Antibody Replacements at a Site on GlgX

A lone phenylalanine stands out among the arginine-rich strands and loops of this site on glycogen operon protein GlgX from Amycolatopsis. The binder is an antibody Fv. Every structure and binding effect here is a computational judgment, with nothing measured.

Target: MTLDQQLRPGPGPNAGSGPNAGAEPAAAYYGGVFGWSIRRQESRLFLALEGGLCAVTLPKLTASPVLAHLSSLGSQGPSLVVPTPHGPRLAILAEADGQLLLRGSLPDDVDVLDCGALLPLPAGHHTPGAGPEWLTAPDPRHRWLPSLSAVLAGVRRRP

Starting design: VH: EVQLVESGGGLVQPGGSLRLSCAASGFTVSDYEMHWVRQAPGKGLEWVASIDPDGSDTSYADSVKGRFTISADTSKNTAYLQMNSLRAEDTAVYYCARHEISENKRFGFYREGGFEYWGQGTLVTVSS VL: DIQMTQSPSSLSASVGDRVTITCRASQSTRPPVAWYQQKPGKAPKLLIYSTTFLASGVPSRFSGSRSGTDFTLTISSLQPEDFATYYCQQQYSNWSTFGQGTKVEIK

This is the structural model for those sequences.
Amino acid sequence: MTLDQQLRPGPGPNAGSGPNAGAEPAAAYYGGVFGWSIRRQESRLFLALEGGLCAVTLPKLTASPVLAHLSSLGSQGPSLVVPTPHGPRLAILAEADGQLLLRGSLPDDVDVLDCGALLPLPAGHHTPGAGPEWLTAPDPRHRWLPSLSAVLAGVRRRP
Amino acid sequence: EVQLVESGGGLVQPGGSLRLSCAASGFTVSDYEMHWVRQAPGKGLEWVASIDPDGSDTSYADSVKGRFTISADTSKNTAYLQMNSLRAEDTAVYYCARHEISENKRFGFYREGGFEYWGQGTLVTVSS
Amino acid sequence: DIQMTQSPSSLSASVGDRVTITCRASQSTRPPVAWYQQKPGKAPKLLIYSTTFLASGVPSRFSGSRSGTDFTLTISSLQPEDFATYYCQQQYSNWSTFGQGTKVEIK
């Protein structure tokens, strides 16, 4: 047996086939691999939050307890950093599970995004910090998302 | 200033063809999702077709599939609707519209923004 | 294939009335919904996008809401310029479908 690689598939994806590829190849990756609903405008990509797909957004600086909580449950999934005028925010992807009535009791710095909302996606080379970046990238081999309830439980555990 | 101007409407016999144009100004047509929407006299709005940015994907209402083709030409900054095998029920005012993605300036997140920009429409009449 | 069933098809109202128009989505997915106003001979005008958000320049007497698969446009105090036909629109990723329209007429 050769080590010709072996442990690797053929030539890896080039710049045109990963989450950091240009807009068109990145759209094909997100839509084709994850089944996500993708919108495009002016060379930007967006994830449309449809069906049961939602996100919890909060300041990145206060997000570590939430991520630790999800990790302790074995439920950590994709999280996206979005720059804003008030500092970076983290969007944690989740599967909706009937927590809509609890939105009104959330801290002022936390939002739940669902139908009609769009998350900007990384779609090519850019200056670090200038656009959206995955803190935890989606993994084609582990496509599970935490439940919205689990993410919100982590939010309530913040100091 | 964003503007959309439709042209190419007119009287055509059943089975005939007609090509509508939607001339865009104030933006590049291939940067946005573009739509055609029609309205038969005295009736409601009916979505007809859409084309994704850069022309990669198109979608059609069942009532026009196989007969109508949406396209865009970036060099002329114009979207088109080619209408073939026209029927009397295709008689309508045809509007083009641009789909919006609206930015929440406070948090940097976005929302589906609907059709904010429409042309004034062009009338197509299909009759013998 | 989501259909939007709009009701009523028409209504009569007086200036100052509260007017409510409803669209029901045929599936429980709760798509984003836009609302448009159209006057005779004119293109539609966007009022509400993404179910509850007011479009630029639209008066605050217009509002949108959702309960389950029912989407509602409300005009809190009808003005003379509000007599028009109103359409809802769902914008699911594959299809953009309109309700049948509601004509709001002077009583």

Numbering runs sequentially along each chain. Binder residues are marked heavy or light, and unmarked residues belong to the target. Each round is compared with the parent sequence, the best design so far.

Round 1. The replacements are heavy I101->R/F107->M/E112->W. The isoleucine packs against Q41, F46 and L118, the phenylalanine meets R89, and the glutamate forms a salt bridge with R39. The variant is predicted to associate far less readily than the parent. No reliable pose emerges. Trading an acid for bulk and adding positive charge near R39 may both hurt.

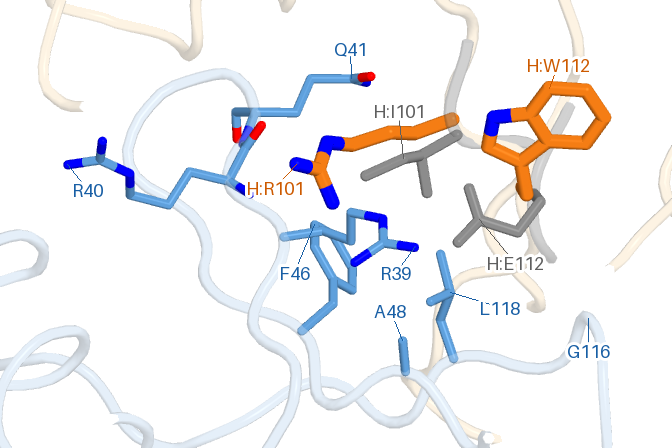
Heavy I101->R/E112->W overlaid on the parent pose near R39, F46 and L118, with old side chains gray, new ones orange and target residues blue. Dashes in these pictures mark polar contacts in a single prediction; the description keeps to bonds found in a majority of the models.

Round 2. In heavy P53->I/I101->T with light S93->T, the old residues hydrogen-bond to R40, Q41 and E50, respectively. According to the prediction, the variant binds worse. Heavy T101 adds a hydrogen bond to Q41 but leaves F46, and hydrogen bonds to R40 disappear. Threonine may be too small and polar here, though its effect is not isolated.

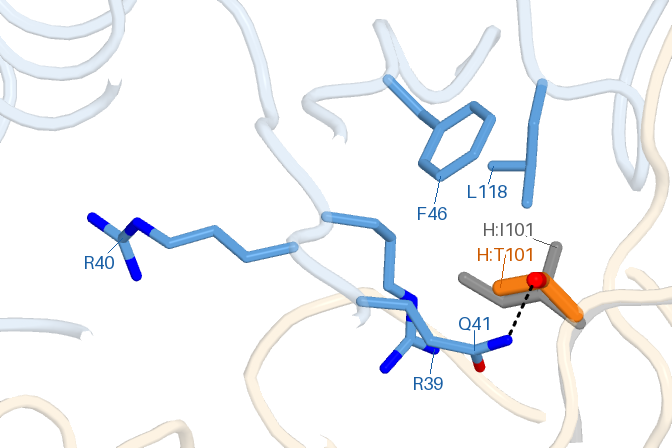
Heavy I101->T beside Q41, F46 and L118.

Round 3. Next is heavy D52->Y/E100->D/R111->G. The aspartate has no stable contact, the glutamate grazes Q41, and the arginine rests on G116 and A117. Modelled binding is essentially unaffected, so the parent stays. Heavy G111 hardly reaches the target, while a shifted pose lets heavy D31 pair with R40. The arginine seems dispensable, unless that gain masks its loss.

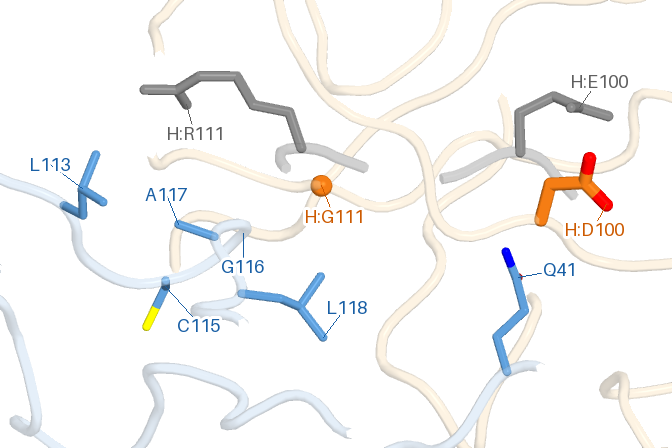
Heavy R111->G/E100->D near Q41, G116 and A117.

Round 4. Heavy Y110->F/R111->L alters a tyrosine lying on F46, L118 and P120 and its neighbor on G116 and A117. The pair is predicted to favor binding, and the variant becomes the parent sequence. Heavy F110 keeps its backbone hydrogen bond to L118 and also reaches R44, while heavy L111 rests on A117. Less polar side chains plausibly suit this greasy patch, but neither earns the credit alone.

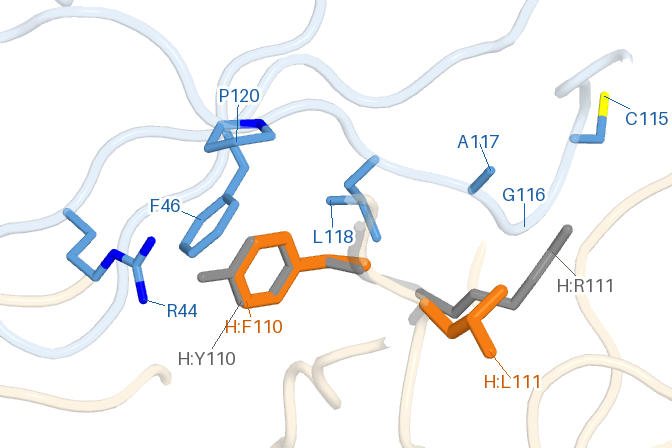
Heavy Y110->F/R111->L with R44, F46, A117, L118 and P120.

Round 5. Heavy I101->L/F109->Q/F110->I changes the two residues sharing F46 and L118, plus a phenylalanine touching L113. The computed outcome is strongly negative. Heavy L101 and Q109 retain their contacts, but heavy I110 loses R44 and P120. The pose moves, and heavy E112 releases G116 and L118. Losing the broad ring at heavy 110 may unsettle the loop.

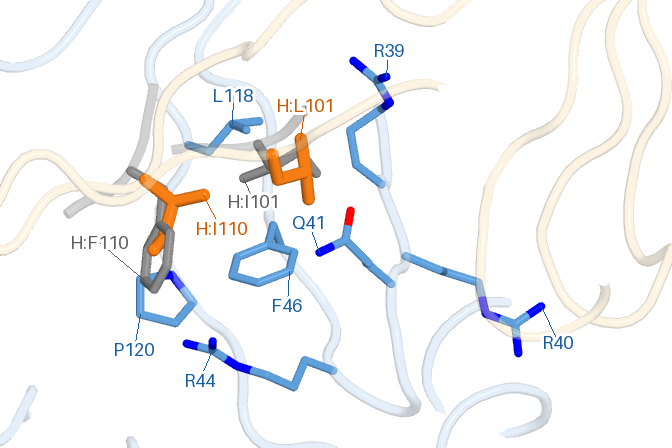
Heavy F110->I/I101->L around R44, F46, L118 and P120.

Round 6. Heavy D54->M with light R30->H replaces an aspartate near the like-charged E24 and an arginine against C115. The variant is expected to associate about as readily as the parent, which stays. The methionine finds no lasting partner, and the histidine only brushes C115. Either these positions matter little or their effects cancel.

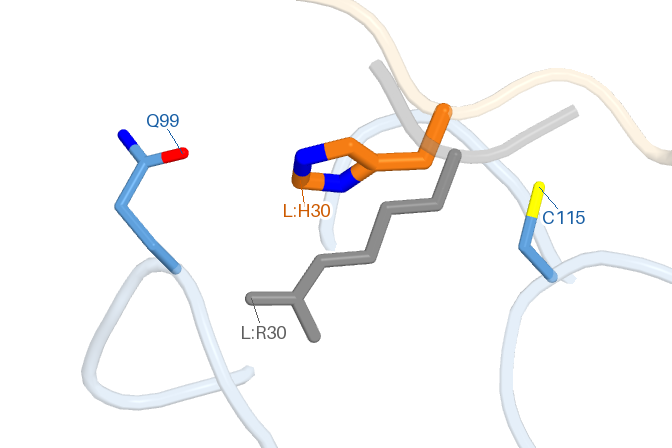
Light R30->H near Q99 and C115.

Round 7. Heavy F107->I/F110->M exchanges one ring on R89 and another spanning R44, F46, L118 and P120. The prediction is weaker binding. Heavy I107 still meets R89, and heavy R106 gains a salt bridge to D111, but heavy M110 gives up R44 and P120. A flexible chain probably covers this surface less well than a ring.

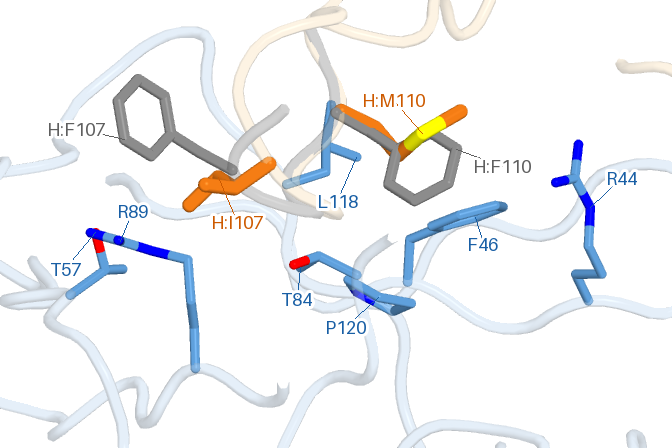
Heavy F110->M/F107->I near R44, F46, R89 and P120.

Round 8. In heavy Y32->D/F110->W, the tyrosine packs on Q41 and hydrogen-bonds to E42, and the phenylalanine covers the F46 patch. Predicted binding suffers badly. Heavy D32 loses E42 and scarcely reaches Q41, while heavy W110 keeps the patch except for R44. An acid near E42 and an oversized ring are both plausible causes.

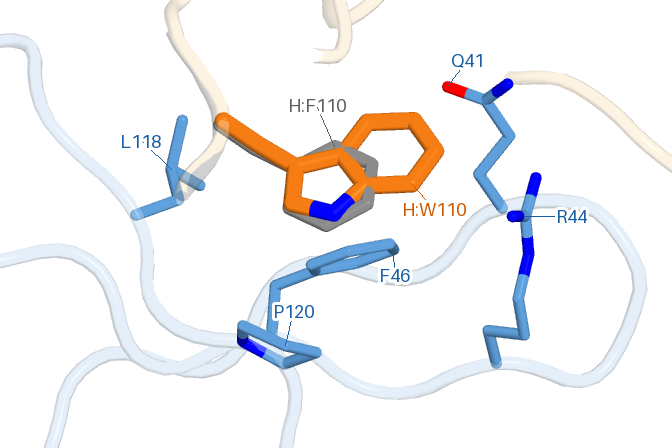
Heavy F110->W against R44, F46, L118 and P120.

Round 9. Heavy D54->A comes with light P32->Y/S93->T. The aspartate lies near E24, the proline touches G116, and the serine skims S37 and E50. Together they appear unfavorable to modelled binding. Light Y32 hydrogen-bonds to E50, and the other new residues make no stable contact. Heavy E112 loses G116 and heavy F110 loses R44, suggesting that the bulky tyrosine crowds the heavy loop.

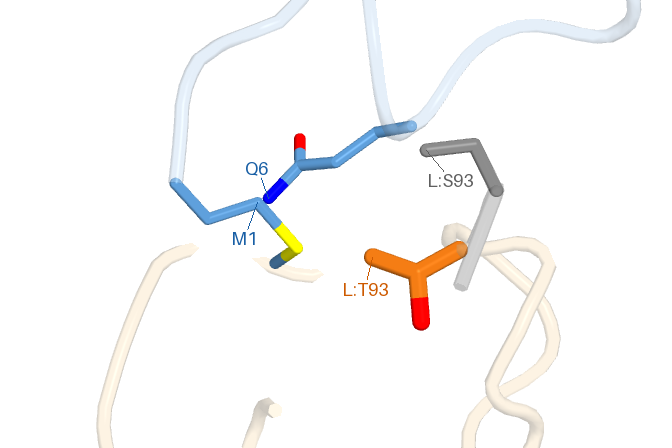
Light S93->T with M1 and Q6, the parent binder overlaid on the new pose.

Round 10. Heavy I101->V/F110->L changes both residues that share F46 and L118. The computed result is sharply negative. Heavy V101 keeps the same partners, whereas heavy L110 packs only on F46, although its backbone bond to L118 survives. Shrinking both side chains probably leaves the patch poorly covered.

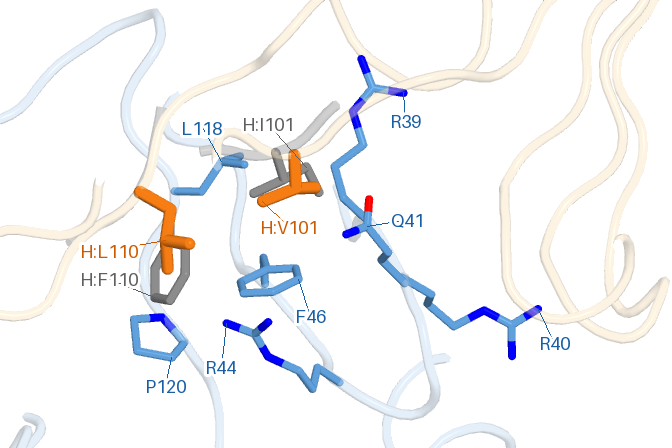
Heavy F110->L/I101->V around Q41, F46, L118 and P120.

Round 11. In heavy S56->Y/I101->L/G108->L, the serine grazes R40, the isoleucine sits on Q41, F46 and L118, and the glycine skirts V82, T84 and P120. The variant is predicted to associate less readily. Heavy Y56 reaches E24 and R40, heavy L108 meets T84, and heavy L101 keeps its partners. However, heavy F110 loses P120 and heavy E112 stops packing on G116. Replacing the glycine may distort the loop.

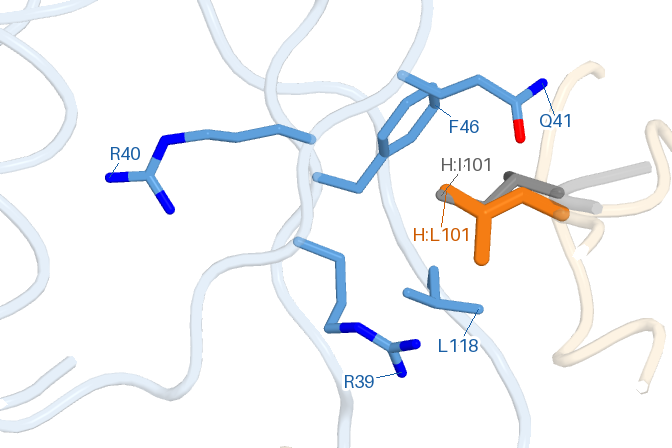
Heavy I101->L beside Q41, F46 and L118.

Round 12. Heavy D31->S/S56->T alters an aspartate bonded backbone to backbone with E42 and the serine at the edge of R40. By prediction, the variant binds much like the parent, which is retained. Heavy S31 preserves the bond, as expected for a backbone interaction. Heavy T56 hydrogen-bonds to R40 without evident benefit.

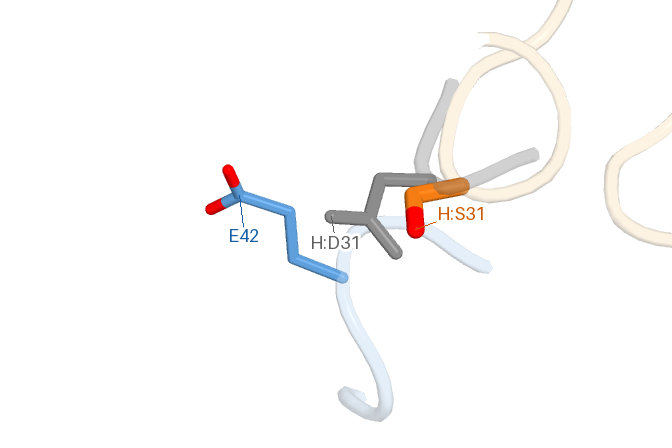
Heavy D31->S next to E42.

Round 13. Heavy F107->L/F109->L replaces the rings touching R89 and L113. Computed binding is about unchanged, and the parent stands. Heavy L107 drifts from R89, while heavy L109 still meets L113. Neither position seems to need an aromatic ring.

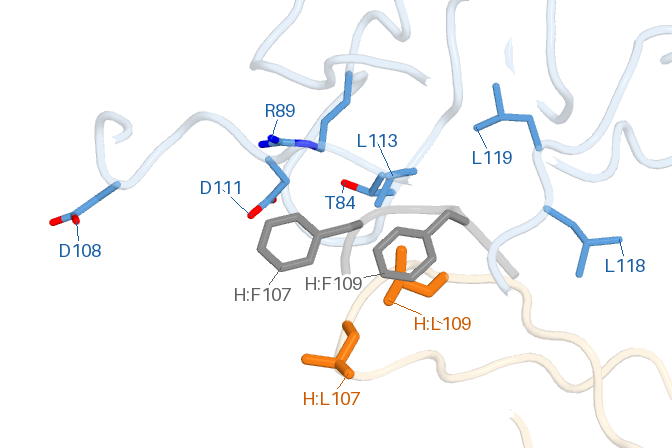
Heavy F109->L/F107->L near R89, L113 and L119.

Round 14. Heavy F110->Y with light P32->A changes the ring on the F46 patch and the proline on G116. The pair seems inconsequential for predicted binding and is not kept. Heavy Y110 retains every partner and hydrogen-bonds to R44, while light A32 barely reaches C115 and G116. Either ring apparently fits, hinting that the gain in round 4 owes something to heavy L111.

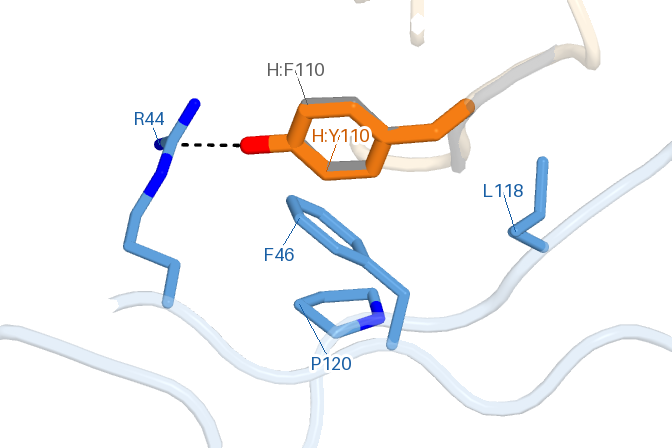
Heavy F110->Y with R44, F46, L118 and P120.

Round 15. In heavy D52->E/I101->L/F107->L, the aspartate lacks a stable partner, the isoleucine touches Q41, F46 and L118, and the phenylalanine meets R89. The computed outcome is positive, and the variant becomes the parent. The longer heavy E52 forms a salt bridge with R40, heavy L101 adds packing on R39, and heavy L107 touches R89. The bridge is a plausible contributor, but no replacement is isolated. The setbacks with heavy L101 in rounds 5 and 11 may therefore reflect its companions.

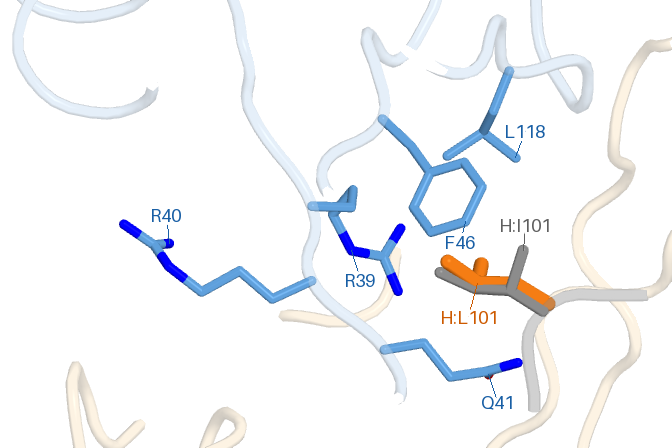
Heavy I101->L among R39, Q41, F46 and L118.

The best design overall carries heavy D52->E/I101->L/F107->L/Y110->F/R111->L. It has a confidently modelled interface and is predicted to bind better than the starting design.

Final design: VH: EVQLVESGGGLVQPGGSLRLSCAASGFTVSDYEMHWVRQAPGKGLEWVASIEPDGSDTSYADSVKGRFTISADTSKNTAYLQMNSLRAEDTAVYYCARHELSENKRLGFFLEGGFEYWGQGTLVTVSS VL: DIQMTQSPSSLSASVGDRVTITCRASQSTRPPVAWYQQKPGKAPKLLIYSTTFLASGVPSRFSGSRSGTDFTLTISSLQPEDFATYYCQQQYSNWSTFGQGTKVEIK

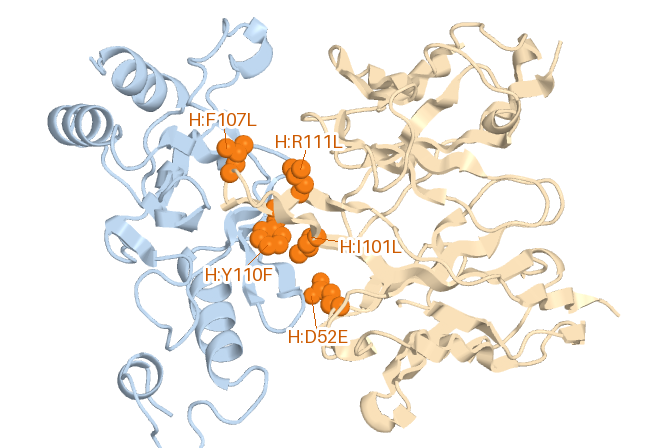
The final complex, with the target pale blue, the binder pale orange and side chains differing from the start as orange spheres.

The predictions favor nonpolar cover for F46, L118 and P120: phenylalanine or tyrosine at heavy 110, with leucine or isoleucine at heavy 101. Leucine suits heavy 111 beside A117, and suffices at heavy 107 and 109. Acids complement the target's arginines, with heavy E33 and E112 facing R39 and heavy E52 facing R40. The favored designs also keep heavy Y32 on Q41 and E42, and backbone hydrogen bonds to Q41, E42, G116 and L118.

The predictions discourage aliphatic residues or tryptophan at heavy 110, charged or polar residues at heavy 101, and added bulk at heavy 108, heavy 112 or light 32, although each was tried only alongside other replacements. New peripheral contacts appear to be worth little when they cost the heavy loop its hold on the central patch.